# Substitutions in a minibinder against alkylmercury lyase

The target is alkylmercury lyase from *Clostridium butyricum*.

Target sequence: MKTEIQEIVTRLDQQSNKGEGGESMKWLFRPLLQMLAGGESVTIEDMATTTGKPVEEVKKVLQSLPSVEIDEQGRVVGLGLTLIPTPHHFTVDGKQLYAWCALDTLIFPALIGRSVNIESPCHSTGEPIRLNVEPDHIVSVEPSTAVVSIVTPDDMSSIRTAFCNEVHFFSSPNAAEDWLDQHPGGKVLSVEDAFELGRLMGTRYEESRPANGSCCHI

Starting binder sequence: HYNLKINLKKMSDQQIFDIFDAIIDVYEENGIYPESEMREFRAEMYFLMFSFFMNQSDENYELFYELLLIVIELAGEHGEELQKVLESLQ

Structure prediction before any mutation:
């Protein structure tokens, strides 16, 4: 059963490698997230050293990423996980970072291999939603009724704009009702379902992995 | 083996969304999987939905049709029910 579906998942995923950065994201993304999780901007030289790629290749890949956040000194400050404030607070080892969207907060703990505290407002009510997430499971969710919105992307020119802007936490299914009415292709998932979806999306950035996907970092 | 009579290329985006909802609903309503496996199955269906909308090539329409045949077969004794529901969505 799962093997047959997983084979289709792999084949469709391979055909859908239109995401930002393409094949280069396979070797770039996870090391970049791990470095950003240290709480400081990341130099091109450190990326080259960590990834084993020439500096010029790292520069070319970064220049091809329209969504990547770079400071005036040419350091990377964000790609999904960011030093630039967003509503999605992502605290790791006492370092306050941010994520571009709700689903990112559920994907990244596995990729960086660390426990994370997440705080994000309900998109409709502003009520704070708090999670503790470990690499392989969710430890706690408050309120326990919290859900996550997802949409199909309309345009792949900017992952952040095409996907992340509509991926929110809501304090309950009821809090998401107006959003669902306004988004016919939208879905609202339990946090546990969103975590499992995020696990699948993140597997393409692990060692010995196939490429691509539909999330805001692919 | 099922002979699924559906033309995915003529379906609207909303009808395609309804296919994935229908698959999940039939599996849940009939208790085909225990909850832990059902959570994984839902995530796979959402991931496949995203992957399909990311690239609606002829090749991916063929893969989507293959997926439908697979989920009908895996539904076991509920496969005929699922086939009828899917054919009713077009």
């Amino acid at each position: 059963m799962k093997t047959e579906i997983q084979e289709i998942v792999t084949r469709l995923d391979q055909q859908s490698n239109k995401g930002e950065g393409g094949e280069s994201m396979k070797w770039l993304f996870r090391p970049l997230l791990q470095m950003l999780a240290g709480g400081e901007s990341v130099t091109i030289e450190d990326m080259a050293t960590t990834t084993g790629k020439p500096v010029e290749e790292v520069k070319k890949v970064l220049q091809s990423l329209p969504s990547v956040e770079i400071d005036e000194q040419g350091r990377v400050v964000g790609l999904g996980l960011t030093l630039i404030p967003t509503p999605h607070h992502f605290t790791v080892d006492g370092k306050q970072l941010y994520a571009w969207c709700a689903l990112d907060t559920l994907i990244f703990p596995a990729l960086i291999g660390r426990s994370v505290n997440i705080e994000s407002p309900c998109h409709s009510t502003g009520e704070p939603i708090r999670l503790n997430v470990e690499p392989d499971h969710i430890v706690s969710v408050e309120p326990s009724t919290a859900v996550v919105s997802i949409v199909t992307p309309d345009d792949m020119s900017s992952i952040r704009t095409a996907f992340c802007n509509e991926v929110h936490f809501f304090s309950s299914p009821n809090a998401a009702e107006d959003w669902l009415d306004q988004h016919p292709g939208g879905k609202v998932l339990s946090v546990e379902d969103a975590f499992e979806l995020g696990r699948l999306m993140g597997t393409r950035y692990e060692e010995s992995r196939p490429a691509n996907g539909s999330c805001c970092h692919i | 083996h099922y002979n699924l009579k559906i033309n995915l290329k003529k379906m609207s985006d909303q009808q395609i969304f309804d296919i994935f909802d229908a698959i999940i609903d039939v599996y849940e309503e009939n208790g085909i999987y225990p909850e832990s496996e059902m959570r994984e199955f839902r995530a796979e269906m959402y991931f496949l939905m995203f992957s399909f909308f990311m690239n609606q090539s002829d090749e991916n329409y063929e893969l989507f049709y293959e997926l439908l045949l697979i989920v009908i077969e895996l539904a076991g004794e509920h496969g005929e029910e699922l086939q009828k529901v899917l054919e009713s969505l077009q």

Every structure and every effect on binding described here is predicted by a model, not measured.

## Leu74→Glu

What does Leu74→Glu do in the binder's third helix? It scores level with the starting design, which remains the parent sequence, meaning the best design so far. Leucine touches target Met1 and Ile5, while glutamate keeps only Met1.

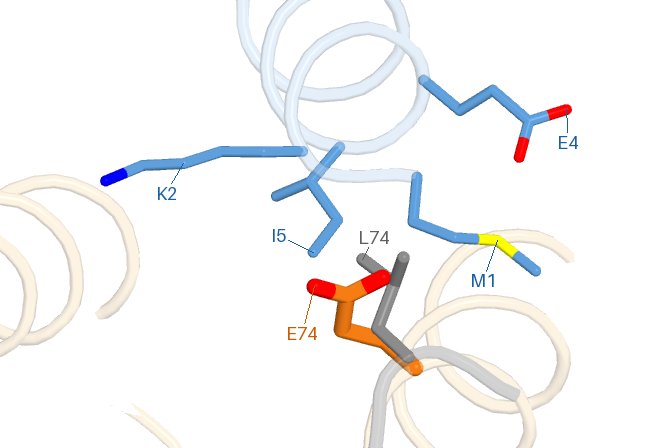
Leu74→Glu, with the old side chain gray, the new one orange, and target Met1, Lys2, Glu4 and Ile5 blue. Only one of the repeated predictions is pictured each time, with dashes for its possible hydrogen bonds; the text counts only contacts that most of the models share.

## Val26→Phe/Arg39→Lys/Ser51→Leu

How does Val26→Phe/Arg39→Lys/Ser51→Leu fare? Computed binding hardly moves, and the parent sequence stays. In the binder's second helix, Leu51 reaches target Val9, Leu12, Asp13 and Arg204, while position 39 shifts its salt bridge from target Asp193 to Glu192. Binder position 26 makes no lasting contact either way.

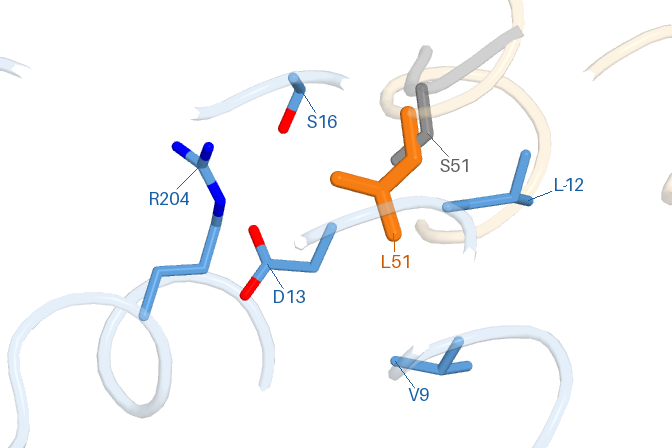
Ser51→Leu among target Val9, Leu12, Asp13, Ser16 and Arg204.

## Phe47→Leu

What follows from Phe47→Leu in the second helix? The variant ties with the parent sequence and is not kept. Leucine loses target Asp13 and Leu197 but still meets Val9, Leu200 and Met201, so a smaller hydrophobic side chain seems sufficient.

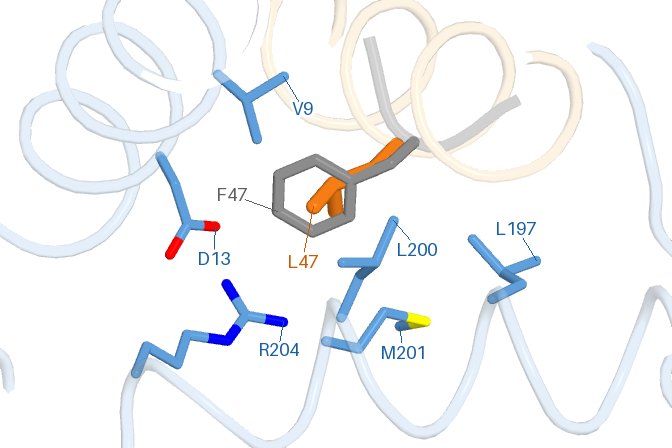
Phe47→Leu with target Val9, Asp13, Leu197, Leu200 and Met201.

## Glu59→Ser

Where does Glu59→Ser, in the third helix, rank? It scores slightly below the parent sequence. Serine hydrogen-bonds to target Gln15, which glutamate only grazes. However, binder Asn55 loses its bond to that residue's backbone and binder Phe50 leaves target Phe163, which may outweigh the gain.

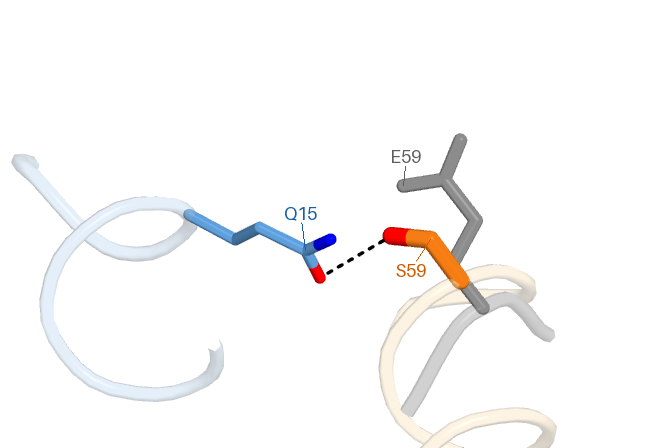
Glu59→Ser beside target Gln15.

## Gln14→Glu/Glu37→Asp/Gln83→Leu

What comes of Gln14→Glu/Glu37→Asp/Gln83→Leu? Predicted binding is about the same, so the parent sequence stands. All three binder positions have little or no contact beforehand. Afterward, Glu14 lies near the like-charged target Asp154, and neither Asp37 nor Leu83 engages the target steadily.

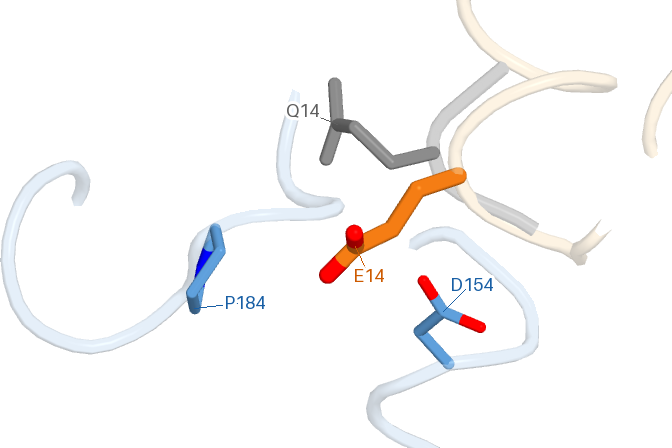
Gln14→Glu near target Asp154 and Pro184.

## Tyr33→Leu/Arg39→Lys/Asn55→Glu

How does the model treat Tyr33→Leu/Arg39→Lys/Asn55→Glu? Computed binding goes down. In the binder's loops, position 33 loses target Met1 and position 55 loses its hydrogen bond to the backbone of target Gln15. Binder Lys39 again pairs with target Glu192, as in an earlier neutral step, so the loop substitutions are likelier causes, though neither is isolated.

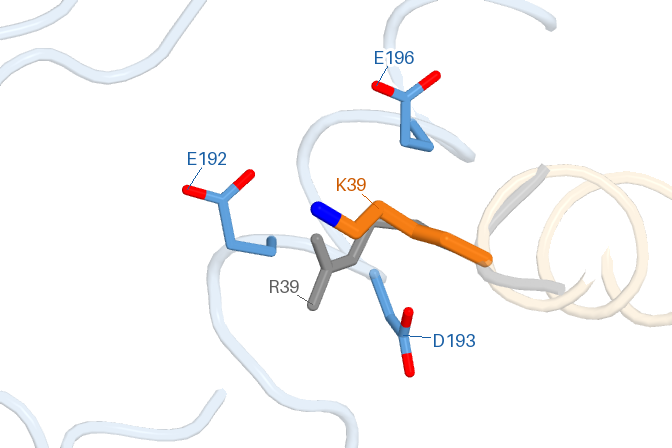
Arg39→Lys facing target Glu192, Asp193 and Glu196.

## Arg39→His/Met54→Leu/Leu74→His

What about Arg39→His/Met54→Leu/Leu74→His? It underperforms the parent sequence in silico. Binder Leu54 adds target Ser16 and Met156, and binder His74 hydrogen-bonds to target Met1 and Glu4 but leaves Ile5. At binder position 39, the salt bridge to target Asp193 becomes a hydrogen bond, a possible cost that this step cannot separate from the others.

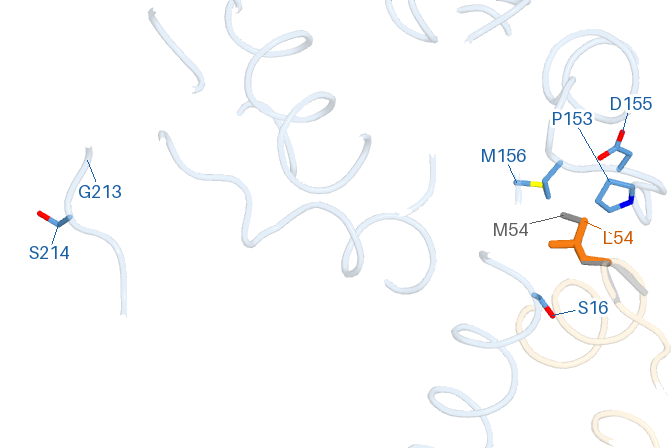
Met54→Leu with target Ser16, Pro153 and Met156.

## Phe50→Glu

What happens with Phe50→Glu in the second helix? By the model, the design is slightly less likely to bind. The ring rests against target Ile150, Val151, Thr152, Phe163 and Leu197. Glutamate retains Phe163 and forms a salt bridge with target Arg204, but its charge probably suits this largely hydrophobic patch poorly.

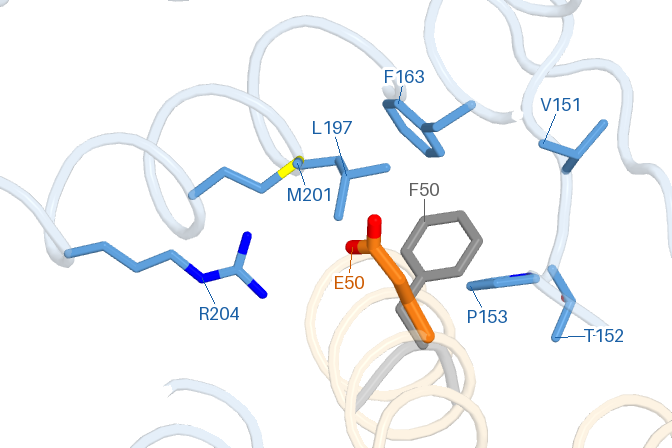
Phe50→Glu among target Val151, Thr152, Phe163, Leu197 and Arg204.

## Phe50→Ser

And Phe50→Ser, at the same position? It scores about even with the parent sequence, which is retained. Serine gives up the ring's contacts and only brushes target Pro153. A new hydrogen bond from binder Ser51 to target Asp13 may compensate, but the contacts do not fully explain this tolerance.

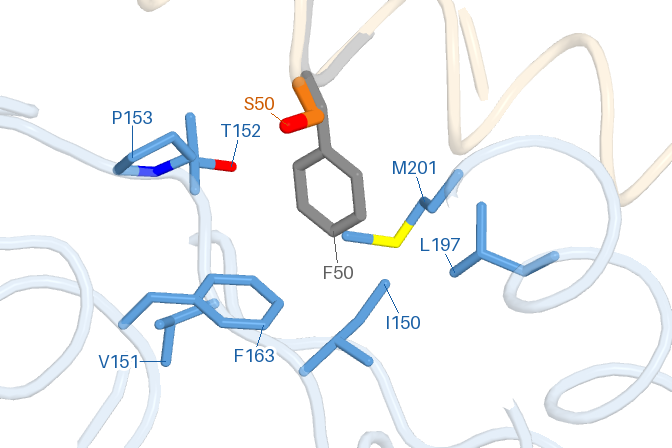
Phe50→Ser with target Ile150, Thr152, Pro153, Phe163 and Leu197.

## Phe17→Arg/Met49→Glu

How does Phe17→Arg/Met49→Glu compare? It outperforms the parent sequence in silico and takes its place. In the binder's first helix, position 17 trades contact with target Thr152 for a salt bridge to Asp154. In the second, Glu49 forms a salt bridge with target Lys187, which methionine merely lies against, and touches Thr152. Matching these charges plausibly helps, though neither substitution is tested alone here.

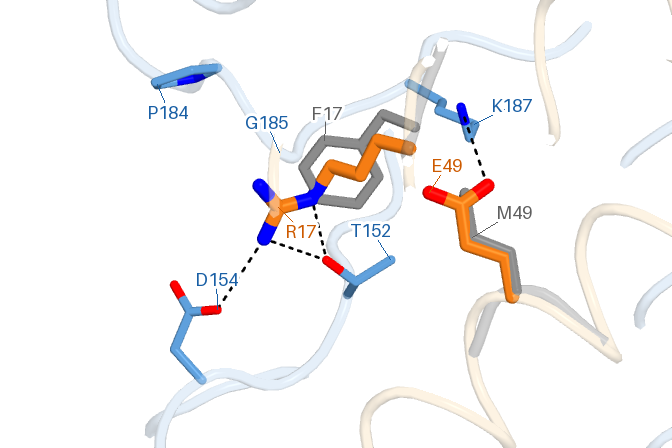
Phe17→Arg/Met49→Glu near target Thr152, Asp154, Gly185 and Lys187.

## Arg42→Asn/Ser51→Val

What is the effect of Arg42→Asn/Ser51→Val in the second helix? The variant scores far below the parent sequence, and the model cannot place it reliably. Beforehand, binder Arg42 pairs with target Asp193, and binder Ser51 meets target Leu12 and Ser16. Removing that salt bridge or putting a β-branched valine in a helix could each be responsible.

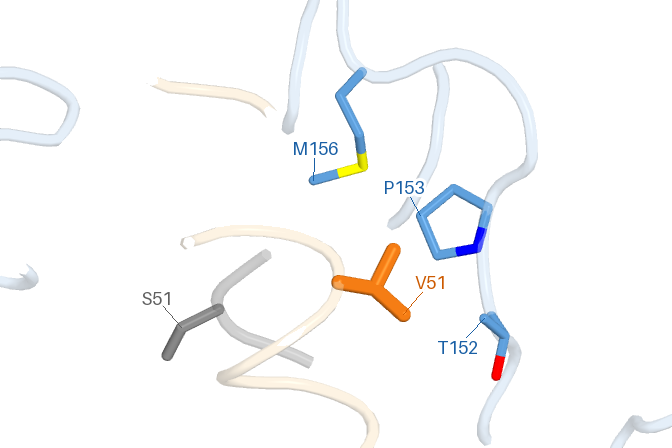
Ser51→Val, with the parent binder overlaid on the variant's pose, and target Thr152, Pro153 and Met156.

## Tyr46→Arg

Where does Tyr46→Arg, also in the second helix, leave the design? Computed binding goes up slightly, making this the parent sequence. Arginine keeps tyrosine's contacts with target Lys187 and Leu197 but loses Leu189. It also brings a like charge near Lys187, whose salt bridge to binder Glu49 disappears. The gain may therefore arise elsewhere, for instance where binder Phe50 now reaches target Ile159.

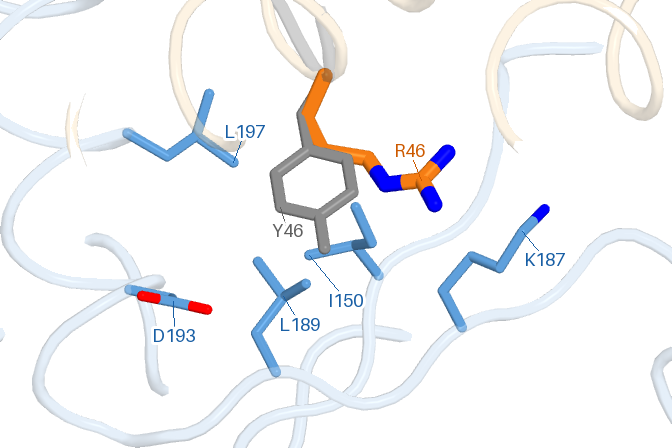
Tyr46→Arg beside target Lys187, Leu189, Asp193 and Leu197.

## Met54→Phe

What does Met54→Phe do at the end of the second helix? It makes the design less likely to bind, by the model. The ring keeps target Pro153 and Met156 and adds Ser16, Lys18, Gly19 and Ile159. Yet binder Arg39 loses its salt bridge to target Asp193, suggesting that the added bulk shifts the helix.

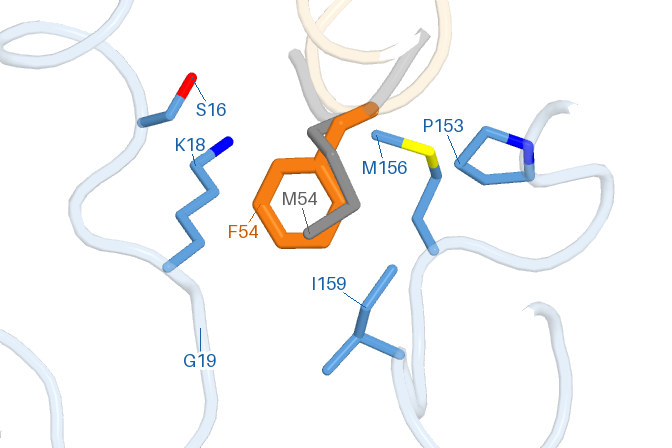
Met54→Phe among target Ser16, Lys18, Gly19, Pro153, Met156 and Ile159.

## Glu37→Trp/Phe53→Ile

How does Glu37→Trp/Phe53→Ile turn out? Computed binding goes down sharply. Early in the binder's second helix, Trp37 lies against target Met1 and Lys2, where glutamate hardly reaches. At the other end, Ile53 keeps target Thr152 but loses Pro153. Either substitution could carry the cost.

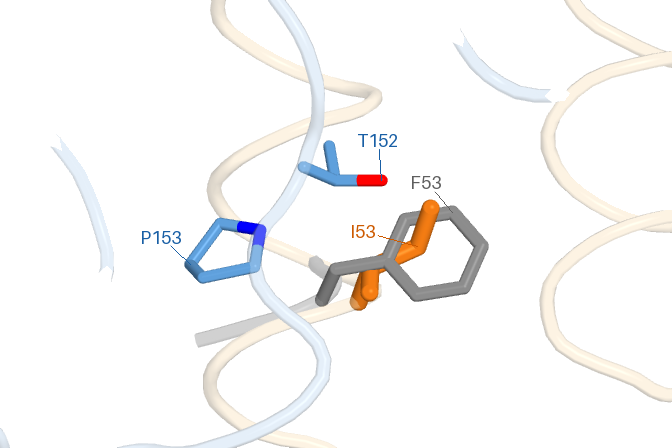
Phe53→Ile next to target Thr152 and Pro153.

## Phe53→Asn

What does Phe53→Asn do by itself? It underperforms the parent sequence in silico by a wide margin. Like isoleucine, asparagine keeps target Thr152 and loses Pro153, and binder Phe47 again parts from target Asp13 and Leu197. Aromatic rings stack well on proline, which could explain both steps.

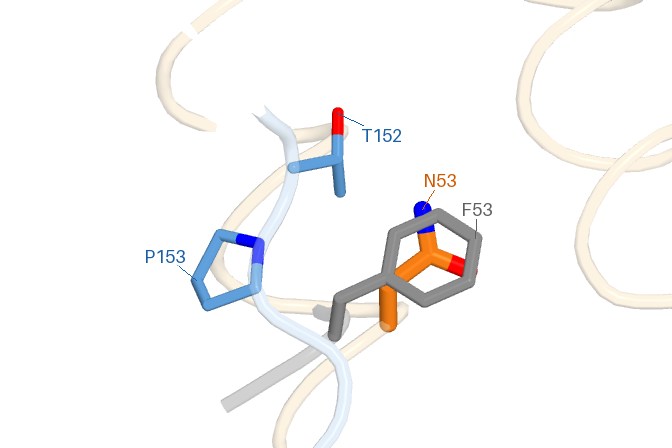
Phe53→Asn next to target Thr152 and Pro153.

## Leu48→Ala/Ile70→Ala/Leu74→Glu

Where does Leu48→Ala/Ile70→Ala/Leu74→Glu land? It scores slightly above the parent sequence and is carried forward. Both alanines lose target Ile8, with position 48 also losing Leu12. Binder Glu74 exchanges target Met1 for Lys2, and binder Val71 gains target Ile5. Smaller side chains may let the helices settle differently, but the contacts offer no clear explanation.

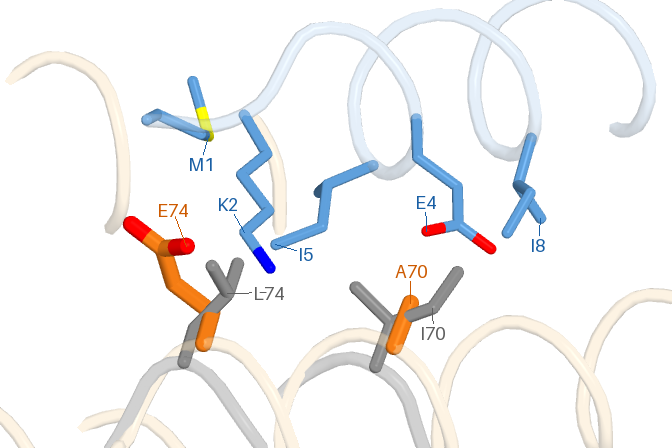
Ile70→Ala/Leu74→Glu along target Met1, Lys2, Glu4, Ile5 and Ile8.

## Glu49→Met

What if Glu49→Met restores the starting residue? Computed binding holds steady, and the parent sequence keeps glutamate. Methionine touches target Pro153 in place of Thr152 and Lys187, so the salt bridge to Lys187 appears dispensable in this background.

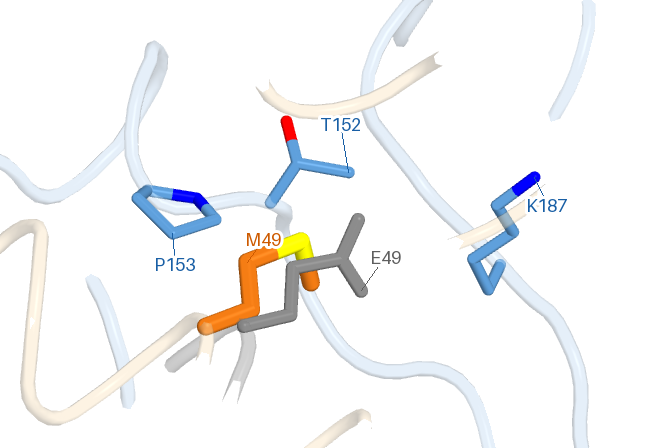
Glu49→Met with target Thr152, Pro153 and Lys187.

## Glu59→Tyr

How does Glu59→Tyr perform? It matches the parent sequence in silico and is not adopted. Glutamate here hydrogen-bonds to target Gln15, whereas tyrosine simply rests against it, suggesting that this bond adds little.

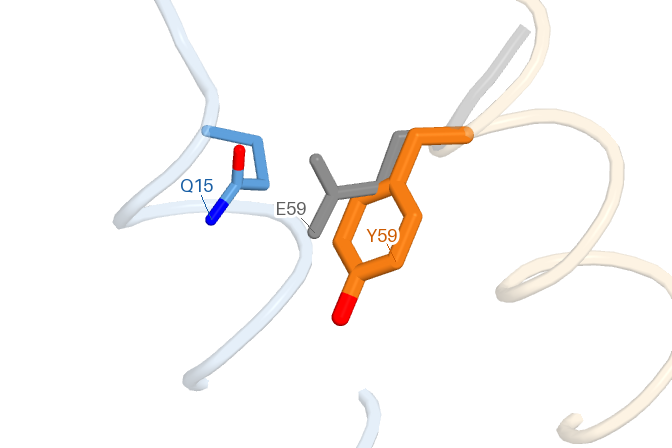
Glu59→Tyr beside target Gln15.

## Phe17→Arg/Tyr46→Arg/Leu48→Ala/Met49→Glu/Ile70→Ala/Leu74→Glu

Which design ranks highest overall? The one carrying these substitutions scores far above the start and has a confidently predicted interface.

Final binder sequence: HYNLKINLKKMSDQQIRDIFDAIIDVYEENGIYPESEMREFRAEMRFAEFSFFMNQSDENYELFYELLLAVIEEAGEHGEELQKVLESLQ

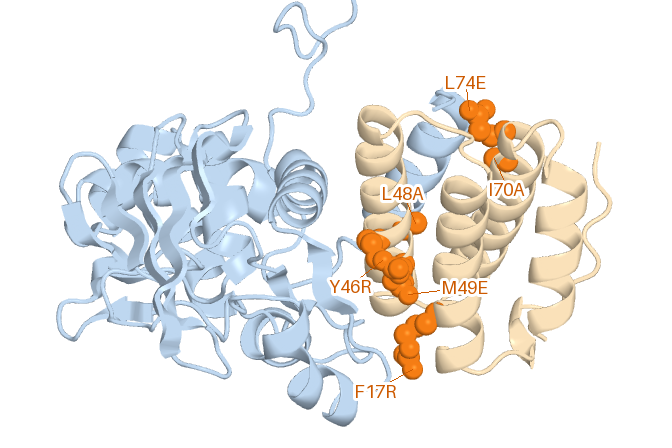
The whole final complex, with the target pale blue, the binder pale orange and side chains that differ from the start as orange spheres.

What does this target want from a binder? The predictions favor a second helix that is hydrophobic toward one end and positively charged toward the other. The clearest preference is for binder Phe53, whose ring lies on target Thr152 and Pro153. Binder position 47 takes phenylalanine or leucine against target Val9, Leu200 and Met201, while position 50 tolerates serine and slightly disfavors glutamate. Arginines at binder positions 39 and 42, paired with target Asp193, appear worth keeping, though that evidence comes from combined substitutions.

Around this core, the model slightly favors binder Arg46. It also favors binder Arg17, near target Thr152 and Asp154, and to a lesser degree Ala48, Ala70 and Glu74 along the target's first helix, but those gains come only from grouped substitutions. The predictions argue against removing the ring at binder position 53, putting phenylalanine at 54, or changing loop residues Tyr33 and Asn55 together. Extra contacts alone are a poor guide to predicted binding.